Nanobody mutations at a helical site on a SnoaL-like polyketide cyclase

An aspartate on a helix near the N-terminus is the most distinctive residue of this site, a negative charge among mostly neutral polar side chains and a few aliphatic ones. It belongs to the target, a SnoaL-like polyketide cyclase from Pseudoalteromonas, and the binder is a nanobody. All structures and binding changes here are computed from modelled interfaces, and none is measured.

Target sequence: MEQHLSNFVDIYNQLSDKNLSLLRNIYDESIVFSDPLHRVEGIEELTKYFENMYANVNSISFDIKEHYVIEDKGFLYWDMHFSHNKLNNKKCITVAGHSQLTFKGEKVINHRDYFDVGALLYRNIPLLGSVIKTLEKRAVS

Starting nanobody: QVQLQESGGGLVQPGGSLRLSCAASGTTVSDVSMGWYRQAPGKERELVASIFRNGNTYYAESVEGRFTISRDNVKNTLYLQMNSLKPEDTAMYYCRDARTPSWGQGTQVTVSS

Predicted complex (target, then binder):
Amino acid sequence: MEQHLSNFVDIYNQLSDKNLSLLRNIYDESIVFSDPLHRVEGIEELTKYFENMYANVNSISFDIKEHYVIEDKGFLYWDMHFSHNKLNNKKCITVAGHSQLTFKGEKVINHRDYFDVGALLYRNIPLLGSVIKTLEKRAVS
Amino acid sequence: QVQLQESGGGLVQPGGSLRLSCAASGTTVSDVSMGWYRQAPGKERELVASIFRNGNTYYAESVEGRFTISRDNVKNTLYLQMNSLKPEDTAMYYCRDARTPSWGQGTQVTVSS
């Protein structure tokens, strides 16, 4: 199981907009992929999702902070660093998150990402970001 | 520290063959997915072939059937056998383990008549 999670991370590090067929090497055909904003079923739809995501991203990398394996599940805790043509004036955005993966043999059949949507989207919109920071400050005081 | 050194490039005619080598230290070629990338002038670097931890392989569509990736675990060396070379295969070729953030100097492959 540890080797399956390591292989998943390795292949993810090789992904680009020109080699998305690699997804078939790590995901089952019946994959269910979800995050706070999307739910995608099947390898064909997942490939389209990745194509769209990469179309607007100038650079992206994941810095894996911690990982755990429990039975057929893998857990990755990461910082995502990326730049996007339409966000934050193309400056780098860092979003912390984690992934829960369910393996069937060497391939993932369920992938759930958890991350702060505010850090990704809302805080990088000028006026809205200021409002969010004010509310957060009041929530912890 | 991971060190990878590419060699075996050169000038060949269309239809010719070359074998590239990548000597590795600081990493074991069977303990991580290894890949060959290429960059033609004015183009972005692209993954050409990969060999995974379990020995399974991946090839870009443009080279499938012509290129073969392999590794020698005793010599800790990655290879790329390139057959039926075409002018569009002209590029600087790099090897990389999946976890290394940096690139070496690469080895030049030039295919021209």

Numbering runs sequentially along each chain and follows no antibody scheme. The aspartate is target D10, which in the starting model meets binder S33 in CDR1, R53 in CDR2 and A98 in CDR3. Other CDR2 residues reach the target's I11, Q14, N19, L22, N25 and E106. Each mutant is made from the best design so far, called the parent, and compared with it.

1. F52→K/Y58→S is predicted to be severely damaging. In the parent, F52 lies against target I11, L22 and N25, while Y58 covers N19 and L22. The mutant has no reliable bound pose. Trading these CDR2 rings for a charge and a small polar group probably leaves the target's aliphatic patch poorly covered, though the two effects cannot be separated.

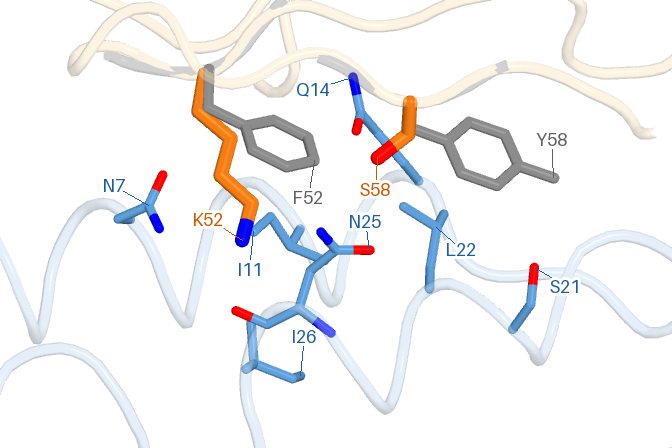
F52→K/Y58→S laid onto the parent's pose near target I11, L22 and N25, with old side chains gray, new ones orange and target residues blue. Dashes in these pictures mark polar contacts in a single prediction; the description keeps to bonds found in a majority of the models.

2. Y58→F gives a much poorer predicted binder. Phenylalanine keeps the ring that rests on target N19 and L22 and lacks only the hydroxyl, yet the nanobody can no longer be placed with confidence. A polar group may matter beside this partly polar surface, but the parent shows no hydrogen bond from Y58, so the contacts do not explain the loss.

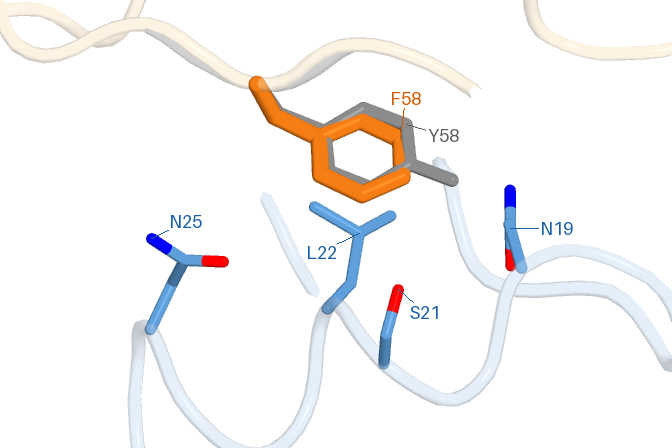
Y58→F on the parent's pose, beside target N19, S21, L22 and N25.

3. With R53→K, predicted affinity is far lower. The parent's arginine runs along target S6 and N7 and forms a salt bridge with D10. Lysine keeps the charge but yields no dependable complex, which suggests that the reach or flat shape of the guanidinium group matters here.

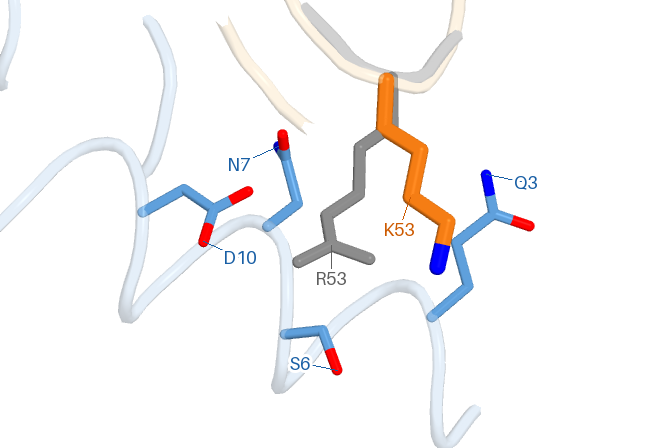
R53→K overlaid on the parent's pose, with target Q3, S6, N7 and D10.

4. S33→G/Y58→N is predicted to be very damaging. Binder S33 touches target D10 and hydrogen-bonds to it through both backbone and side chain. Glycine removes that side chain, while asparagine removes the ring lying over target N19 and L22. The mutant's placement is uncertain, and given the sensitivity already seen at position 58, the loss cannot be pinned on glycine.

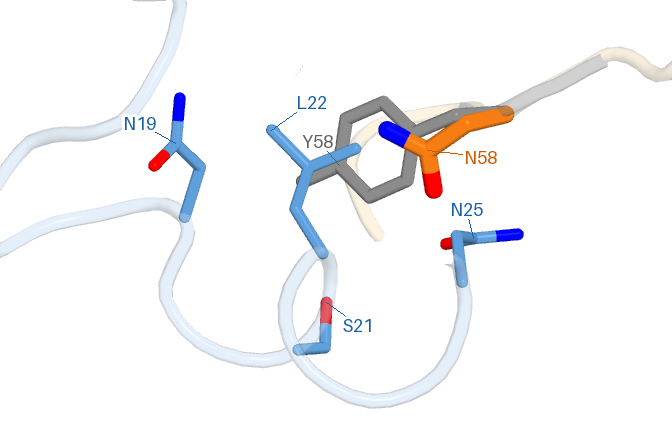
The Y58→N mutation on the parent's pose, near target N19, S21, L22 and N25.

5. F52→R/Y58→G makes a far poorer predicted binder. The aromatic contacts around target L22 are again replaced, and no convincing pose emerges. Arginine would bring a charge next to target I11 and L22, and glycine has no side chain to offer N19 or L22. Either could account for the result.

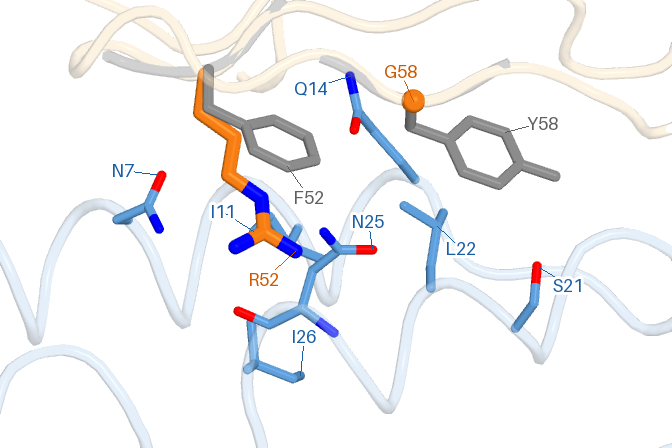
F52→R/Y58→G superimposed on the parent's pose, facing target I11, Q14, L22 and N25.

6. For S50→D/R53→N, predicted affinity is much lower. In the parent, S50 in CDR2 hydrogen-bonds to target Q14, and R53 pairs with D10. The mutant gives no trustworthy pose to inspect. Together the mutations add a negative charge and remove a positive one, which plausibly suits a site containing D10 and E106 badly.

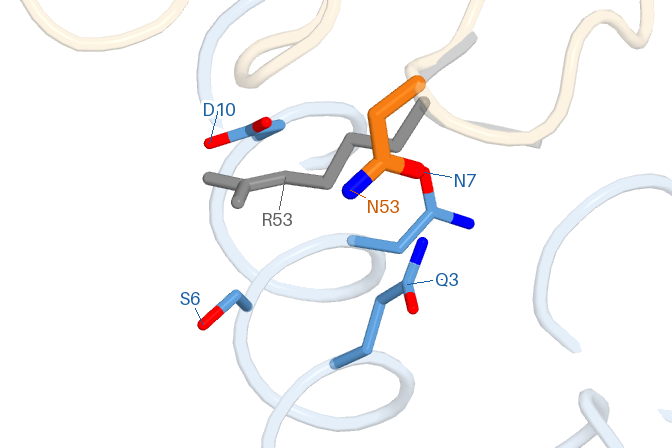
The R53→N mutation on the parent's pose, alongside target Q3, S6, N7 and D10.

7. A98→N is predicted to be strongly damaging. This CDR3 alanine nestles against target D10 and Q14, and a backbone hydrogen bond links it to N13. Asparagine could in principle keep that bond, but the mutant does not dock convincingly. A larger, polar side chain may simply not fit so close to the helix.

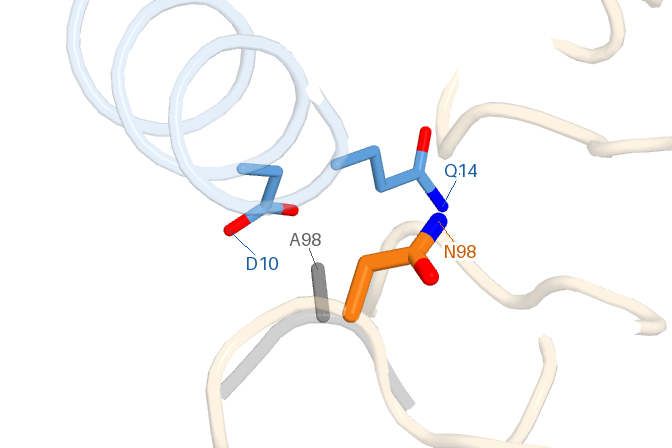
A98→N placed on the parent's pose, next to target D10 and Q14.

8. S33→G/N56→K is predicted to be advantageous, and this mutant becomes the parent. N56 in CDR2 has no steady contact with the target, whereas K56 forms a salt bridge with E106 on a target loop. G33 keeps the backbone hydrogen bond to D10 and gives up serine's other contacts there. Elsewhere, framework L47 and F52 settle against target Q14, F52 leaves N25, and R53 loses both its packing against S6 and its salt bridge to D10. The new charge pair is an appealing explanation, but glycine may also let the nanobody sit differently, and neither mutation is tested alone.

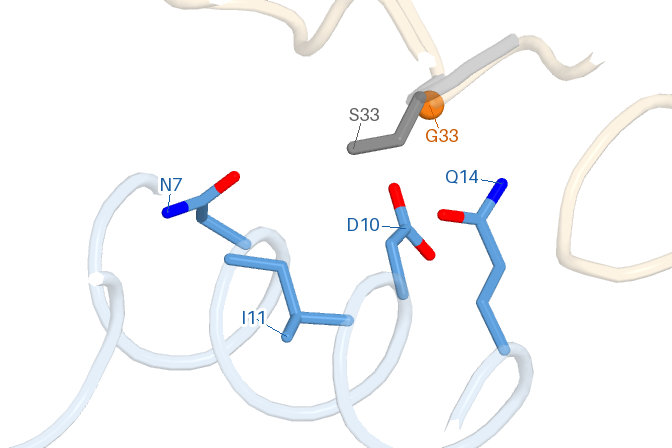
The S33→G mutation with target N7, D10, I11 and Q14.

9. Y58→F, now on the G33/K56 parent, again gives far lower predicted affinity. Tyrosine still lies over target N19 and L22 in this parent, and removing its hydroxyl again leaves the binding mode unresolved. The same result in two backgrounds strengthens the inference that a plain hydrocarbon ring is not enough here.

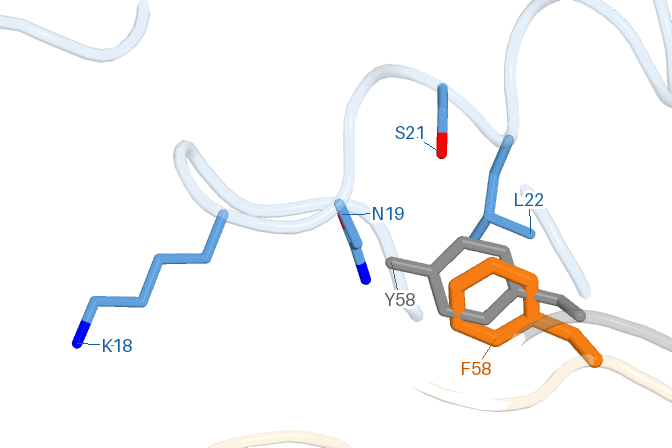
Y58→F beside target K18, N19, S21 and L22.

10. G35→L/K56→R is a much poorer predicted binder. G35 in CDR1 only grazes target Q14, and K56 pairs with E106. Arginine could in principle form the same salt bridge, while leucine adds bulk where there may be no room. With no reliable pose and two simultaneous changes, crowding at position 35 remains a guess.

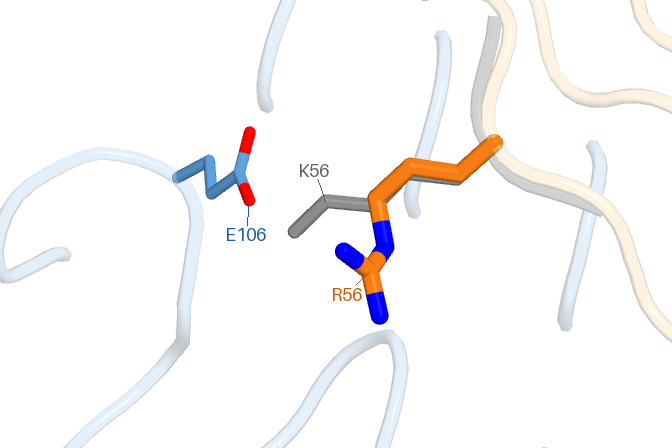
The K56→R mutation on the parent's pose, opposite target E106.

11. R53→Q/A98→Y is predicted to be highly damaging. In this parent R53 only brushes target Q3, S6 and N7, while A98 sits against D10 and keeps its backbone bond to N13. The mutant cannot be positioned reliably. A bulky tyrosine fits the crowding idea raised by A98→N, although losing the arginine may contribute too.

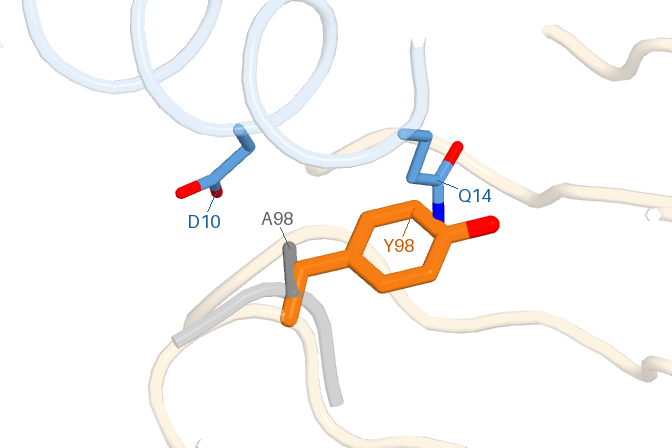
The A98→Y mutation laid over the parent's pose, with target D10 and Q14.

12. S50→Q leaves predicted affinity far lower. Serine's short side chain hydrogen-bonds to target Q14. Glutamine can also donate and accept hydrogen bonds, but no credible complex forms in the model, perhaps because its polar end extends too far for this gap.

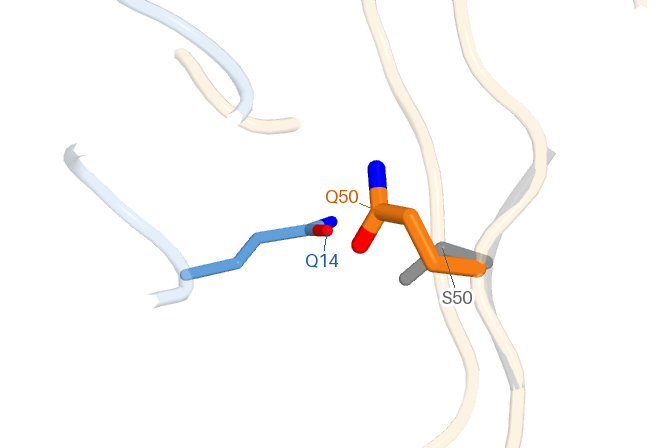
S50→Q on the parent's pose, facing target Q14.

13. S50→G is also a far poorer predicted binder. Glycine deletes the hydroxyl that bonds to target Q14, and the pose becomes uncertain. Crowding cannot explain this one. Taken with the glutamine result, it suggests that position 50 needs a side chain both small and polar, though added backbone flexibility could play a part.

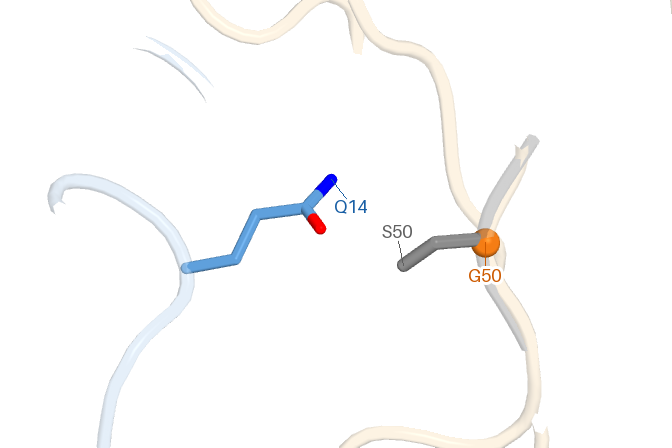
S50→G overlaid on the parent's pose near target Q14.

14. R53→S/R99→K is predicted to be severely damaging. This mutant does have a pose to compare. S53 gains a hydrogen bond to target Q3 in place of arginine's glancing contacts. In CDR3, R99 hydrogen-bonds to target S6 and forms a salt bridge with D10, but K99 hardly reaches either, and F52 also slips off Q14. The weakened hold on D10 is a likely cause, though the lysine is not isolated, and the new bond to Q3 evidently does not compensate.

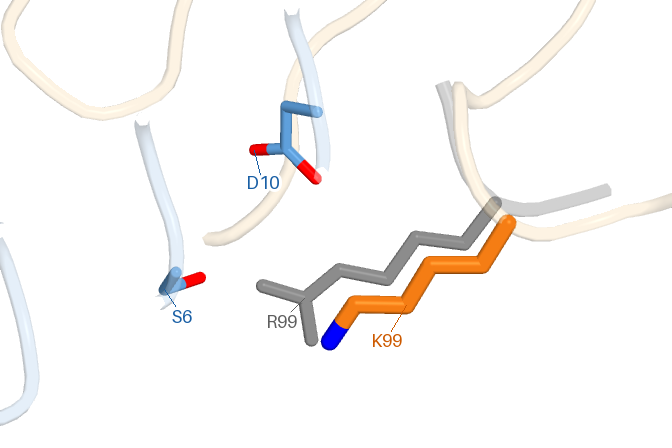
The R99→K mutation with target S6 and D10.

15. With Y58→W, predicted affinity is higher, and tryptophan joins G33 and K56 in the parent. W58 keeps the packing against target N19 and L22 and adds a hydrogen bond to S21. Meanwhile, F52 trades Q14 for N25, and R53 regains its contact with S6 and its salt bridge to D10. Indole offers a broad aromatic face with an NH donor. A preference for a ring bearing a polar group would explain why tyrosine and tryptophan fare better than phenylalanine, and it fits the serine, asparagine and glycine mutants as well.

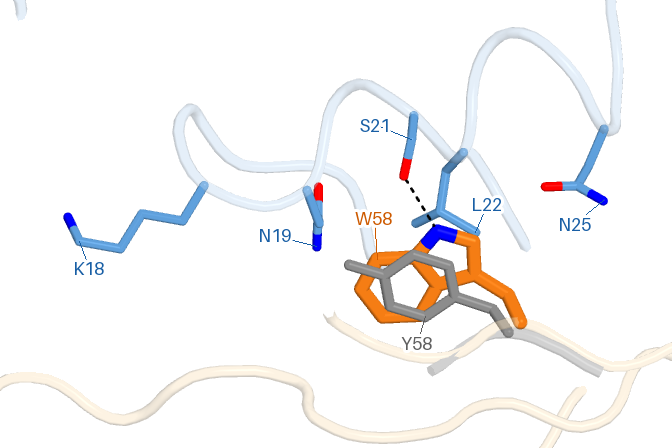
Y58→W among target K18, N19, S21, L22 and N25.

16. K56→F is a poorer predicted binder, though the drop is smaller than the earlier ones. The salt bridge to target E106 disappears, and the ring makes only marginal contact with N25 and E106. Binder F52 shifts from N25 to Q14, N54 comes against N7, and R53 moves to Q3, giving up S6 and its salt bridge with D10. This single mutation supports the idea that lysine's charge is useful opposite E106.

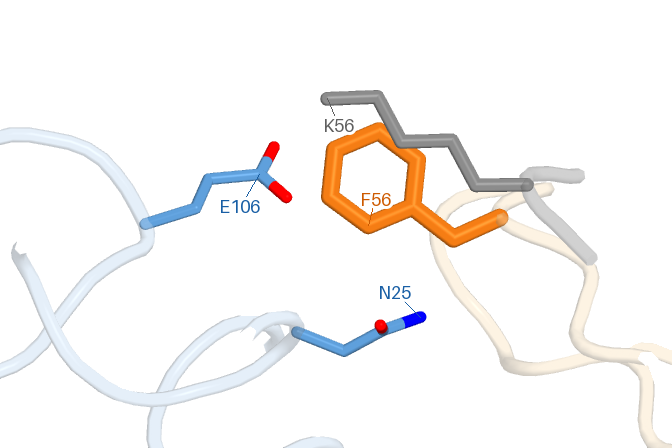
K56→F next to target N25 and E106.

17. W58→Y/R99→S gives much lower predicted affinity. Tyrosine takes away the indole that bonds to target S21. Serine removes an arginine that, in this parent, hydrogen-bonds to the backbone of target S6, lies against V9 and pairs with D10. No reliable pose remains. Since earlier parents dock with tyrosine at 58, losing R99 probably adds substantially to the damage, although that mutation is not tested alone.

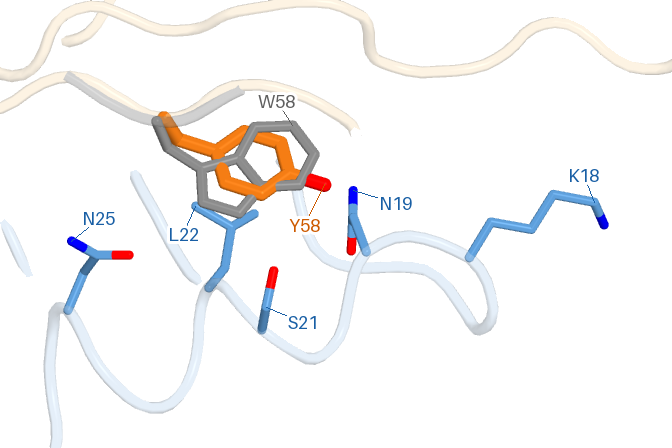
The W58→Y mutation on the parent's pose, with target K18, N19, S21, L22 and N25.

The best design overall is mutant 15, which carries S33→G/N56→K/Y58→W. It is a far better predicted binder than the starting nanobody, and its interface is modelled with confidence.

Final nanobody: QVQLQESGGGLVQPGGSLRLSCAASGTTVSDVGMGWYRQAPGKERELVASIFRNGKTWYAESVEGRFTISRDNVKNTLYLQMNSLKPEDTAMYYCRDARTPSWGQGTQVTVSS

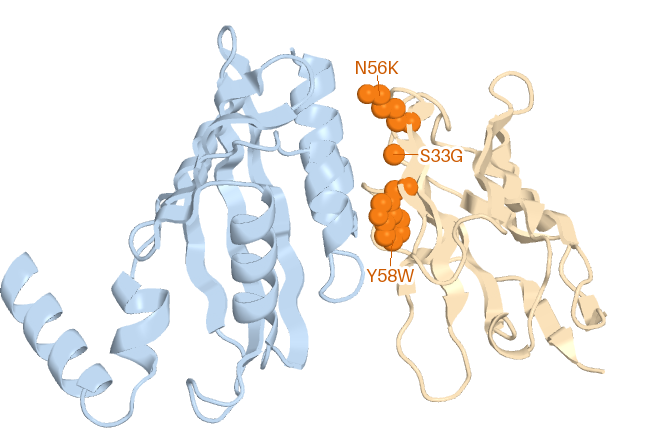
The whole final complex, with the target pale blue, the binder pale orange and the side chains that differ from the start as orange spheres.

The predictions favor a binder that meets both of the site's acidic residues with positive charge. Target D10 takes salt bridges from binder R53 and R99 and a backbone hydrogen bond from G33, where a side chain appears dispensable. Every mutant that replaces either arginine fares much worse, even with lysine, though only R53 is changed alone and its salt bridge is absent in one improved parent. Target E106 is served by a lysine at binder position 56, with a hydrogen bond from N54.

On the neutral part of the site, the models favor aromatic rings: binder F52 over target I11, L22 and N25, and a ring with a polar group at 58, preferably tryptophan, which covers N19 and L22 and bonds to S21. Close to the helix they favor small residues, with binder S50 bonding to target Q14, which L47 also touches, and A98 tucked against D10 with its backbone bond to N13. The predictions argue against enlarging positions 50 or 98, removing the hydroxyl at 50, or placing phenylalanine at 56 or 58. Less directly, the paired mutations warn against bulk at 35 and against exchanging the rings at 52 and 58 for charged or small residues.